# Substitutions in a minibinder against an ESAT-6-like protein

A tryptophan in the loop between two helices marked one end of the binding site on this target, an ESAT-6-like protein from Lachnospiraceae. From there, a strip of hydrophobic side chains ran along the helices, bordered by charged and polar ones. All structures and outcomes here were computed, so effects on binding are a model's plausible estimates and were never measured.

Target sequence: MATIKVDSTAIREKAATFDSIATNIENYTEEIEREIQGMKSVWEGDAAESSVAKFENFKRAFAERKETIRNYAQFLRNAAEAYDNSERNIQNGANE

Starting binder, 88 residues: SIDEVFAEFERAVRESGGDPSDLRIIVYRLRRLLDRIQAELRALAPDTDDDPDPGPPSPATRAQLSLLDRWFFEFLSFLADAIRRARR

Co-folded model of the target and the binder:
């Protein structure tokens, strides 16, 4: 039990870490956007607007990356659950 | 270099007669936030090529790091140019 709990717990902890990383990237990207919008209020012109437009492309790429990271975290949780189910089957003598 | 672009930005603000402190603070905040994103992306990048497990693609992470650096460099260049045009 302790060995199996440590293995499944470690996998679930890694999934939580990846979710945290995705959330942090999202929050920092939103902070950058707020700074750029604030700059537009004190500095106007084509350069400010062009910088916002270029950042939107990077934002789109980061949103796709965030989703990939969150999908990987879910895969890890599913794997931990599958491992726990397999252990129960071995323990019950139902595995063939 | 990024240091040269940053120095050019500060020079352009000073030559425009403006107070560079407000724009400089914003640019420092942007650089710090970009550094934090880069640190998060590096935490995802596997150092090995023998990973059969599903995980974040290492080449995609490296590409995003390069895009972020290029965006910031280009952004500072645009700011410096825009400030110089306004001074005219």

The binder's second helix lay along the target from Met39 to Phe18, while its third faced the target's Trp43, Lys54, Phe58 and Arg65. Each trial was made on, and compared with, the parent sequence, meaning the highest-ranked design up to that point. Substitutions always refer to the binder.

## Leu44Gln

Leu44Gln ranked lower than the parent sequence and was dropped. Near the end of the second helix, the leucine had rested against the target's Phe18, Ile21 and Ile69. The variant could not be placed reliably, so its contacts were unknown. A long polar side chain may have been awkward in this hydrophobic patch.

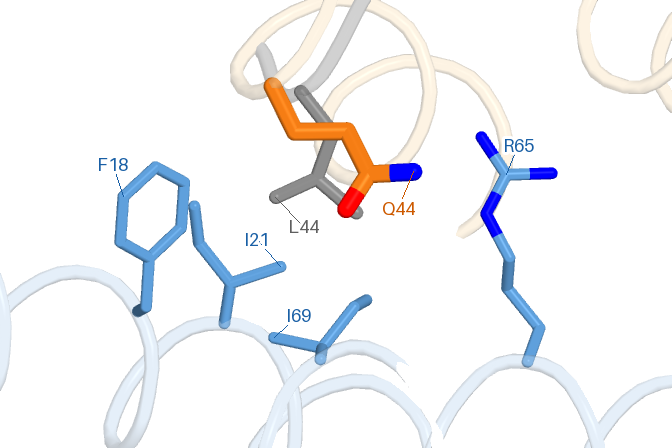
Leu44Gln beside the target's Phe18, Ile21, Arg65 and Ile69, with the old side chain gray, the new one orange and target residues blue. Dashes in these pictures mark polar contacts in a single prediction; only those that persist from model to model count as bonds in the text.

## Glu40Val

Glu40Val ranked far lower and was discarded. This second-helix glutamate had lain across the target's Ile21, Asn24 and Ile25 and hydrogen-bonded to Asn24. No dependable model of the new complex emerged. Valine is shorter, cannot form that bond and is less comfortable in a helix, any of which could have contributed.

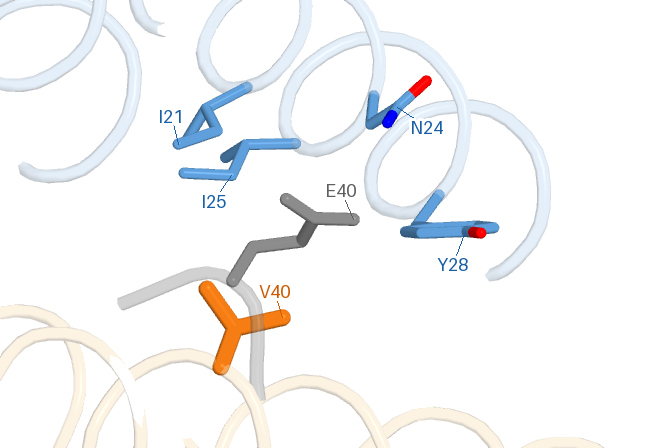
Glu40Val laid onto the parent's pose, with the target's Ile21, Asn24, Ile25 and Tyr28.

## Leu44Ser

With Leu44Ser, the ranking was essentially unchanged, and leucine stayed. Serine gave up the target's Phe18 and Ile21 but still touched Ile69 and gained a hydrogen bond to Arg65. Position 44 therefore did not strictly need a hydrophobic residue. The small hydroxyl group may have made up for lost packing in a way that glutamine could not.

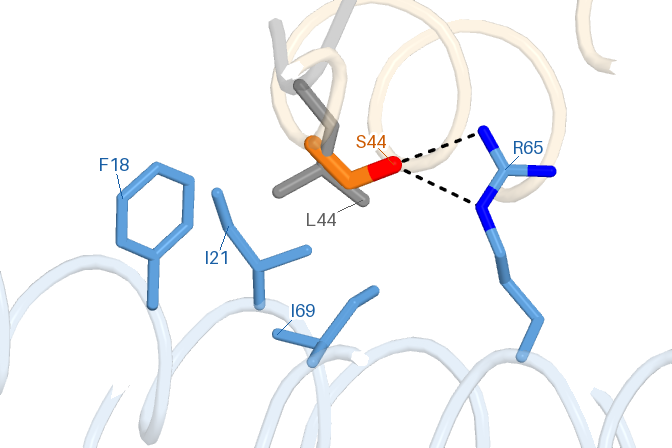
Leu44Ser with the target's Phe18, Ile21, Arg65 and Ile69.

## Arg29Pro

Arg29Pro ranked far below the parent sequence and was rejected. The arginine had leaned against the target's Glu35, and the variant's position on the target was uncertain. Besides removing a positive charge next to an acid, proline probably disrupted the second helix, since it cannot donate a backbone hydrogen bond.

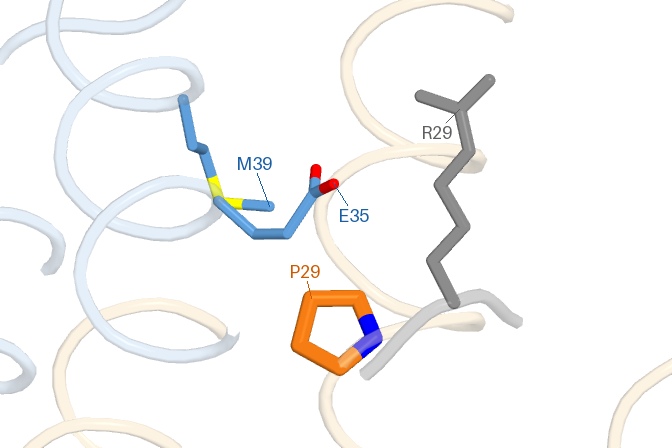
Arg29Pro laid onto the parent's pose, with the target's Glu35 and Met39.

## Ala43Thr and Phe75Gln

Together, Ala43Thr and Phe75Gln ranked lower, and neither was kept. The binder's Ala43, in the second helix, had only grazed the target's Ile21, whereas its Phe75, in the third, had sat against the target's Met39. The modelled complex was too uncertain to interpret. Replacing a ring with an amide beside methionine was a plausible cost, but the two effects could not be separated.

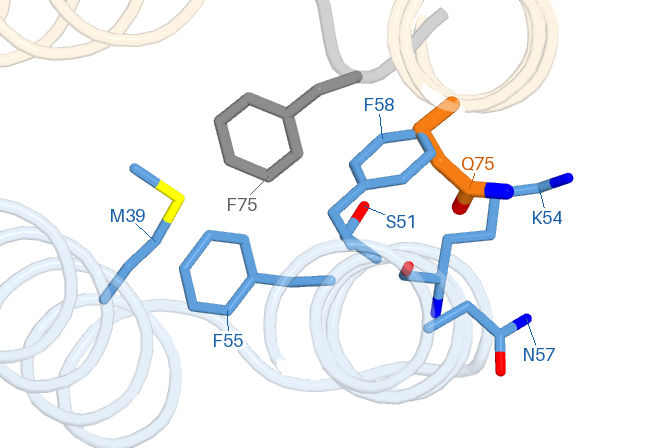
Phe75Gln laid onto the parent's pose, with the target's Met39, Ser51, Lys54, Phe55, Asn57 and Phe58.

## Phe78Thr

Phe78Thr ranked far higher and became the parent sequence. In the third helix, phenylalanine had contacted the target's Ala47, while threonine reached both Ala47 and Trp43. Elsewhere, the binder's Ile37 gained the target's Ile25, although its Gln64 and Leu68 lost the target's Phe62. The smaller side chain may have let the helix settle more easily beside the target's loop.

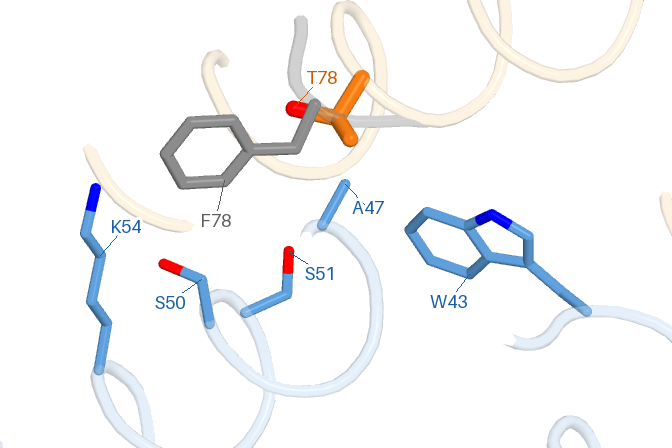
Phe78Thr with the target's Trp43, Ala47, Ser50, Ser51 and Lys54.

## Leu68Phe and Glu74Gln

The third-helix pair Leu68Phe and Glu74Gln ranked far lower and was set aside. Phenylalanine retained leucine's contact with the target's Phe58 and added Phe62. Glutamine, however, made no lasting contact where glutamate had formed a salt bridge with the target's Lys54. The binder's Gln64 also lost its hydrogen bond to the target's Arg65. The larger ring may have shifted the helix, though this trial alone could not assign the loss.

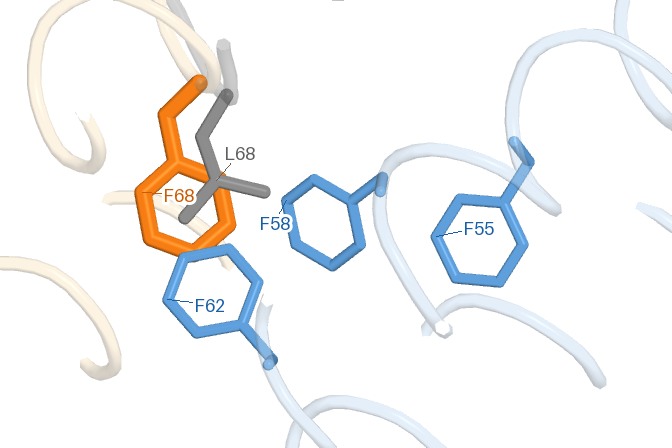
Leu68Phe with the target's Phe55, Phe58 and Phe62.

## Ile26Val and Phe75Leu

Combining Ile26Val with Phe75Leu gave a lower rank, so both were dropped. In the second helix, valine touched the target's Glu35 in place of Met39. In the third, leucine only brushed the target's Met39 and Ser51, where phenylalanine had engaged Met39 and Trp43. The salt bridge from the binder's Arg29 to the target's Glu35 also disappeared. Shrinking both side chains probably left the methionine less well covered.

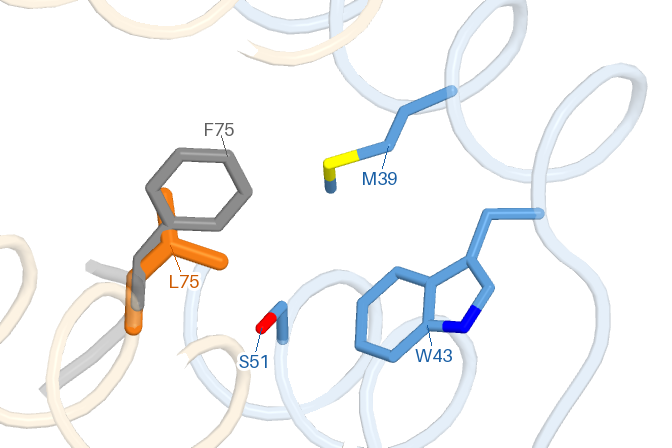
Phe75Leu with the target's Met39, Trp43 and Ser51.

## Arg36Lys

Arg36Lys ranked level with the parent sequence and was not adopted. From the second helix, either side chain lay against the target's Tyr28. Both offer a long aliphatic stem and a positive tip, which apparently suited the ring about equally. The binder's Leu44 lost touch with the target's Phe18 at no evident cost.

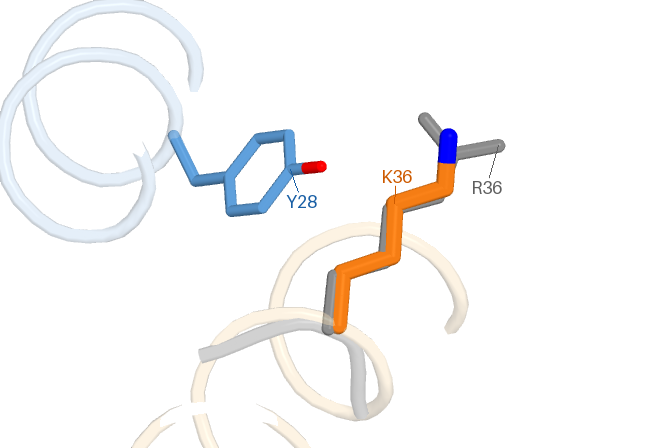
Arg36Lys with the target's Tyr28.

## Arg29Lys and Glu74Gln

Arg29Lys with Glu74Gln left the ranking about where it was, and the parent sequence stood. Lysine preserved the salt bridge to the target's Glu35, while glutamine replaced the salt bridge to the target's Lys54 with a hydrogen bond. Since Glu74Gln was tolerated here, Leu68Phe became the likelier cause of the earlier drop, alone or in combination with it.

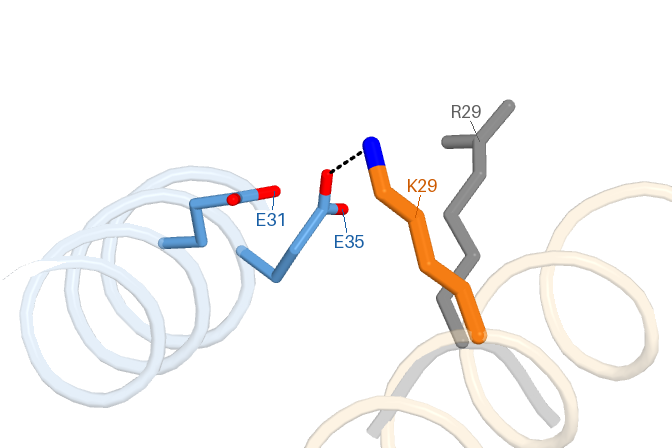
Arg29Lys with the target's Glu31 and Glu35.

## Pro20Ala and Asp53Ser

Pro20Ala and Asp53Ser ranked higher as a pair, and both were carried forward. Neither position 20, in the second helix, nor position 53, in the following loop, made a persistent target contact before or after. Contacts thus did not explain the gain. An effect on the binder's own shape or charge was possible, but neither substitution was tested alone.

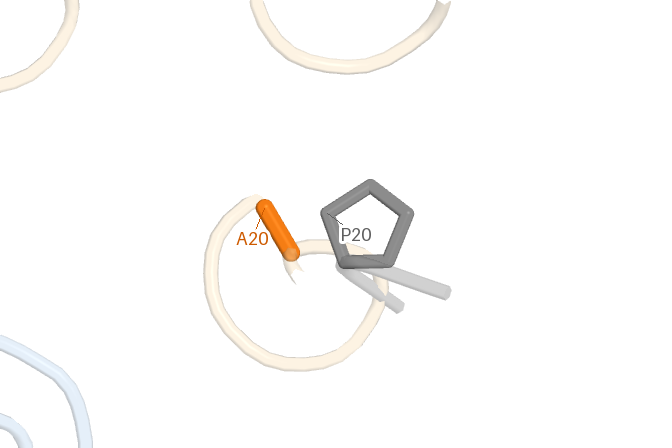
Pro20Ala, with no target residue near enough to be drawn.

## Glu74Gly

Glu74Gly ranked lower, and glutamate was retained. The salt bridge to the target's Lys54 vanished, and glycine offered nothing in its place. Given that glutamine had been tolerated when it hydrogen-bonded to this lysine, a polar partner seemed to matter more than a negative charge. Glycine may also have loosened the third helix.

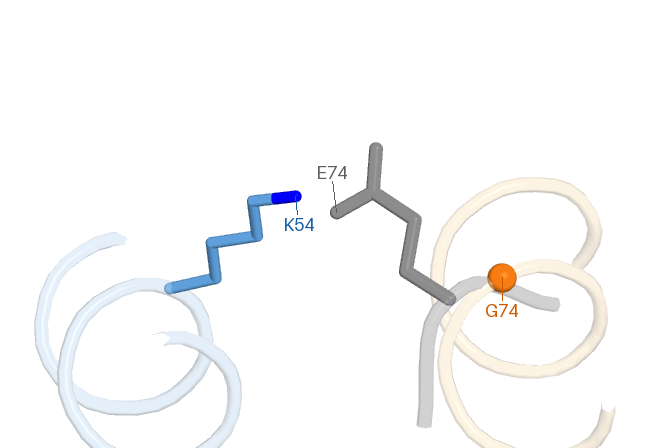
Glu74Gly with the target's Lys54.

## Thr61Gln

Thr61Gln fell far below the parent sequence in rank and was discarded. Early in the third helix, threonine had hydrogen-bonded to the target's Arg65, whereas glutamine found no stable partner. The binder's Ala60 also lost that arginine, and farther along the helix its Phe75 lost the target's Trp43. The short hydroxyl side chain probably held a geometry that a longer polar one could not reproduce.

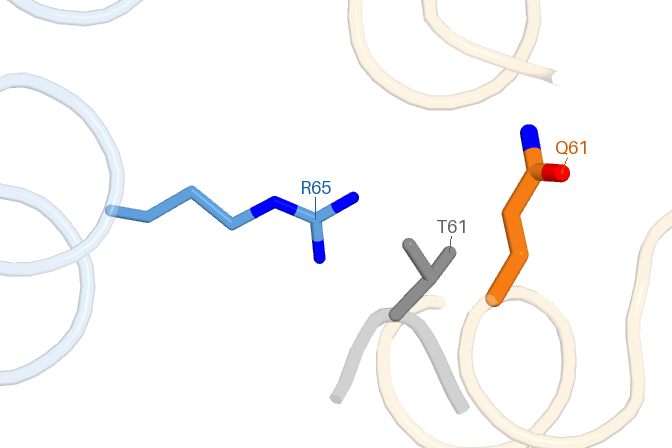
Thr61Gln with the target's Arg65.

## Ser58Gln and Thr61Trp

The variant carrying Ser58Gln and Thr61Trp ranked lower and was not kept. In the binder's loop, serine had only skimmed the target's Arg65, while glutamine reached the target's Tyr72. Tryptophan lay against the target's Ile69, but threonine's hydrogen bond to Arg65 was gone. As with Thr61Gln, losing that bond may have been costly, and the new packing did not appear to compensate. The contribution of Ser58Gln remained unresolved.

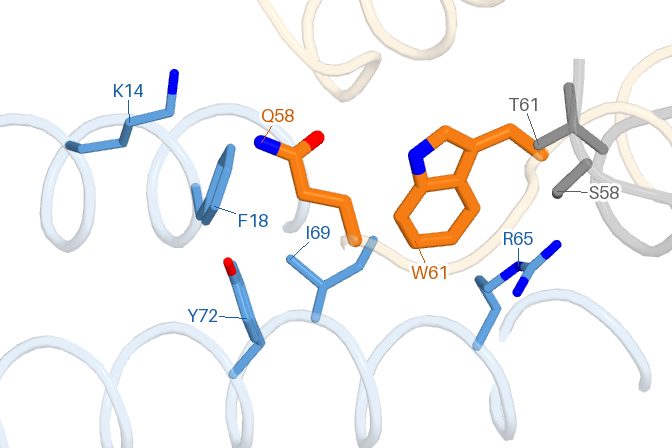
Thr61Trp and Ser58Gln with the target's Lys14, Phe18, Arg65, Ile69 and Tyr72.

## Leu33Trp and Ala60Trp

Leu33Trp plus Ala60Trp ranked far lower and was abandoned. In the middle of the second helix, leucine had fitted against the target's Tyr28, Glu31 and Ile32, while the third-helix alanine had adjoined the target's Arg65. The prediction gave no trustworthy arrangement for the variant. Either bulky ring, or both, might have crowded the interface.

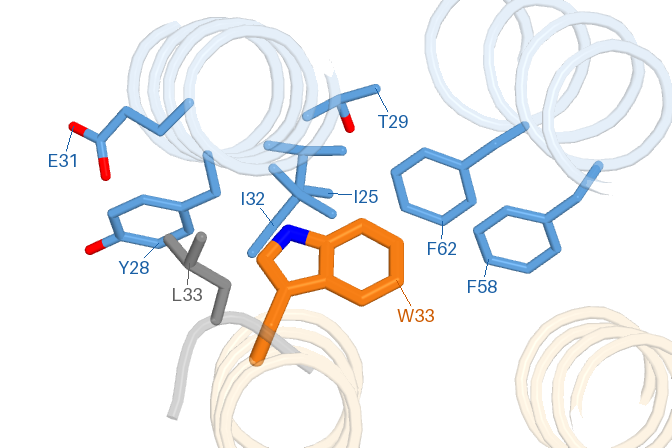
Leu33Trp with the target's Ile25, Tyr28, Thr29, Glu31, Ile32, Phe58 and Phe62.

## Trp71Phe and Ala82Ser

Trp71Phe with Ala82Ser, both in the third helix, ranked higher and formed the new parent sequence. Phenylalanine kept tryptophan's contacts with the target's Ile36, Lys54 and Phe55, losing the hydrogen bond to the backbone of Ser51. Serine hydrogen-bonded to the target's Trp43, which alanine had scarcely reached. The binder's Ala20 and Leu23 also gained contact with Trp43. Fuller enclosure of this tryptophan may explain the improvement, though neither substitution could be credited alone.

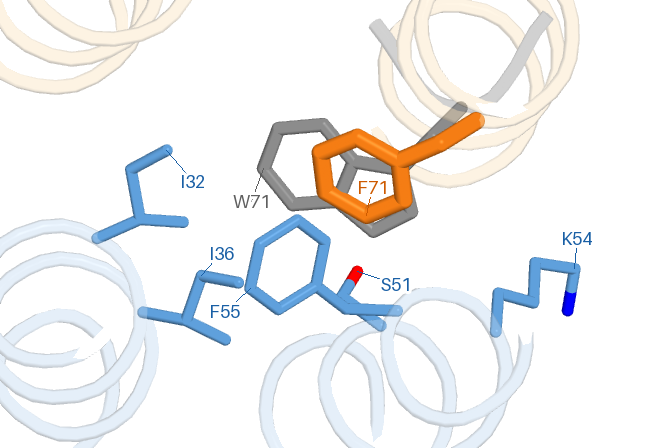
Trp71Phe with the target's Ile32, Ile36, Ser51, Lys54 and Phe55.

## Glu40Gln

Glu40Gln made no appreciable difference to the ranking, so glutamate remained. Glutamine covered the target's Ile21, Asn24 and Ile25 and kept the hydrogen bond to Asn24. Set beside the valine result, this suggested that length and a polar tip mattered here, while charge was dispensable.

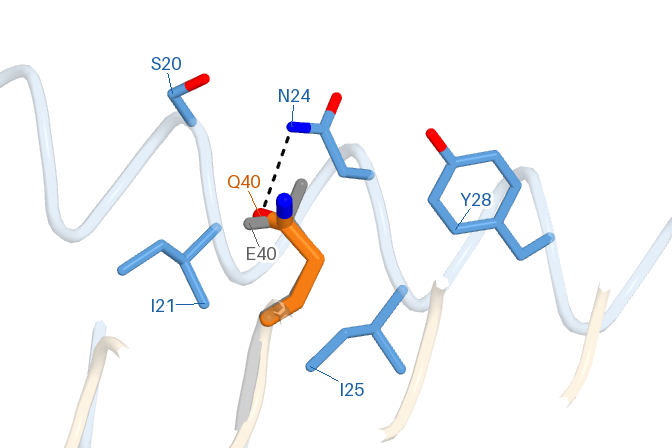
Glu40Gln with the target's Ser20, Ile21, Asn24, Ile25 and Tyr28.

## The final design and what the target favors

The best design carried Pro20Ala, Asp53Ser, Trp71Phe, Phe78Thr and Ala82Ser. It ranked far higher than the starting binder, and its interface was predicted with confidence.

Final sequence: SIDEVFAEFERAVRESGGDASDLRIIVYRLRRLLDRIQAELRALAPDTDDDPSPGPPSPATRAQLSLLDRFFFEFLSTLADSIRRARR

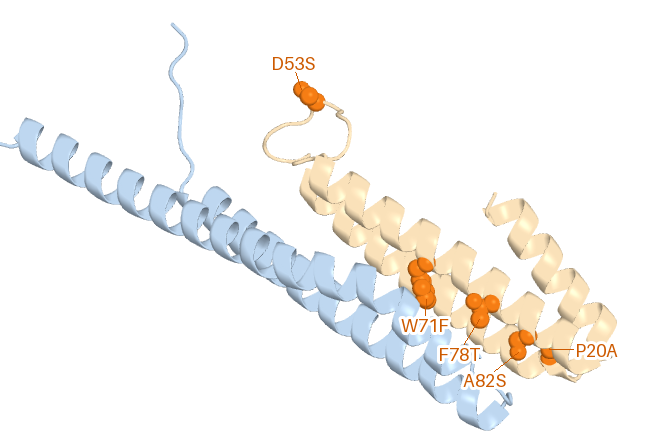
The final complex, with the target pale blue, the binder pale orange and side chains that differ from the start shown as orange spheres.

The predictions favored a hydrophobic center with side chains of moderate size. The binder's Leu30, Leu33, Leu34 and Ile37 covered the target's Ile25, Ile32 and Ile36, its Leu67 and Leu68 met Phe58, and its Phe71 met Phe55. Several of these were never varied, so their support was structural only. Around the target's Met39, the ranking favored keeping the binder's Ile26 and Phe75, although each was changed only as part of a pair.

Beside the target's Trp43 and Ala47, the predictions preferred small polar residues: threonine at binder position 78, the only gain traced to a single substitution, and possibly serine at 82. Along the edges, they favored Thr61 facing the target's Arg65, glutamate or glutamine at 40 facing Asn24 and at 74 facing Lys54, and arginine or lysine at 29 and 36 facing Glu35 and Tyr28. Position 44 accepted leucine or serine, but glutamine ranked lower.

The changes to avoid, by these predictions, were proline or glycine at the helical contacts tested, valine at 40, and larger residues at 61. Bulky rings at 33, 60 and 68 also deserve caution, since each appeared only in a pair that ranked far lower.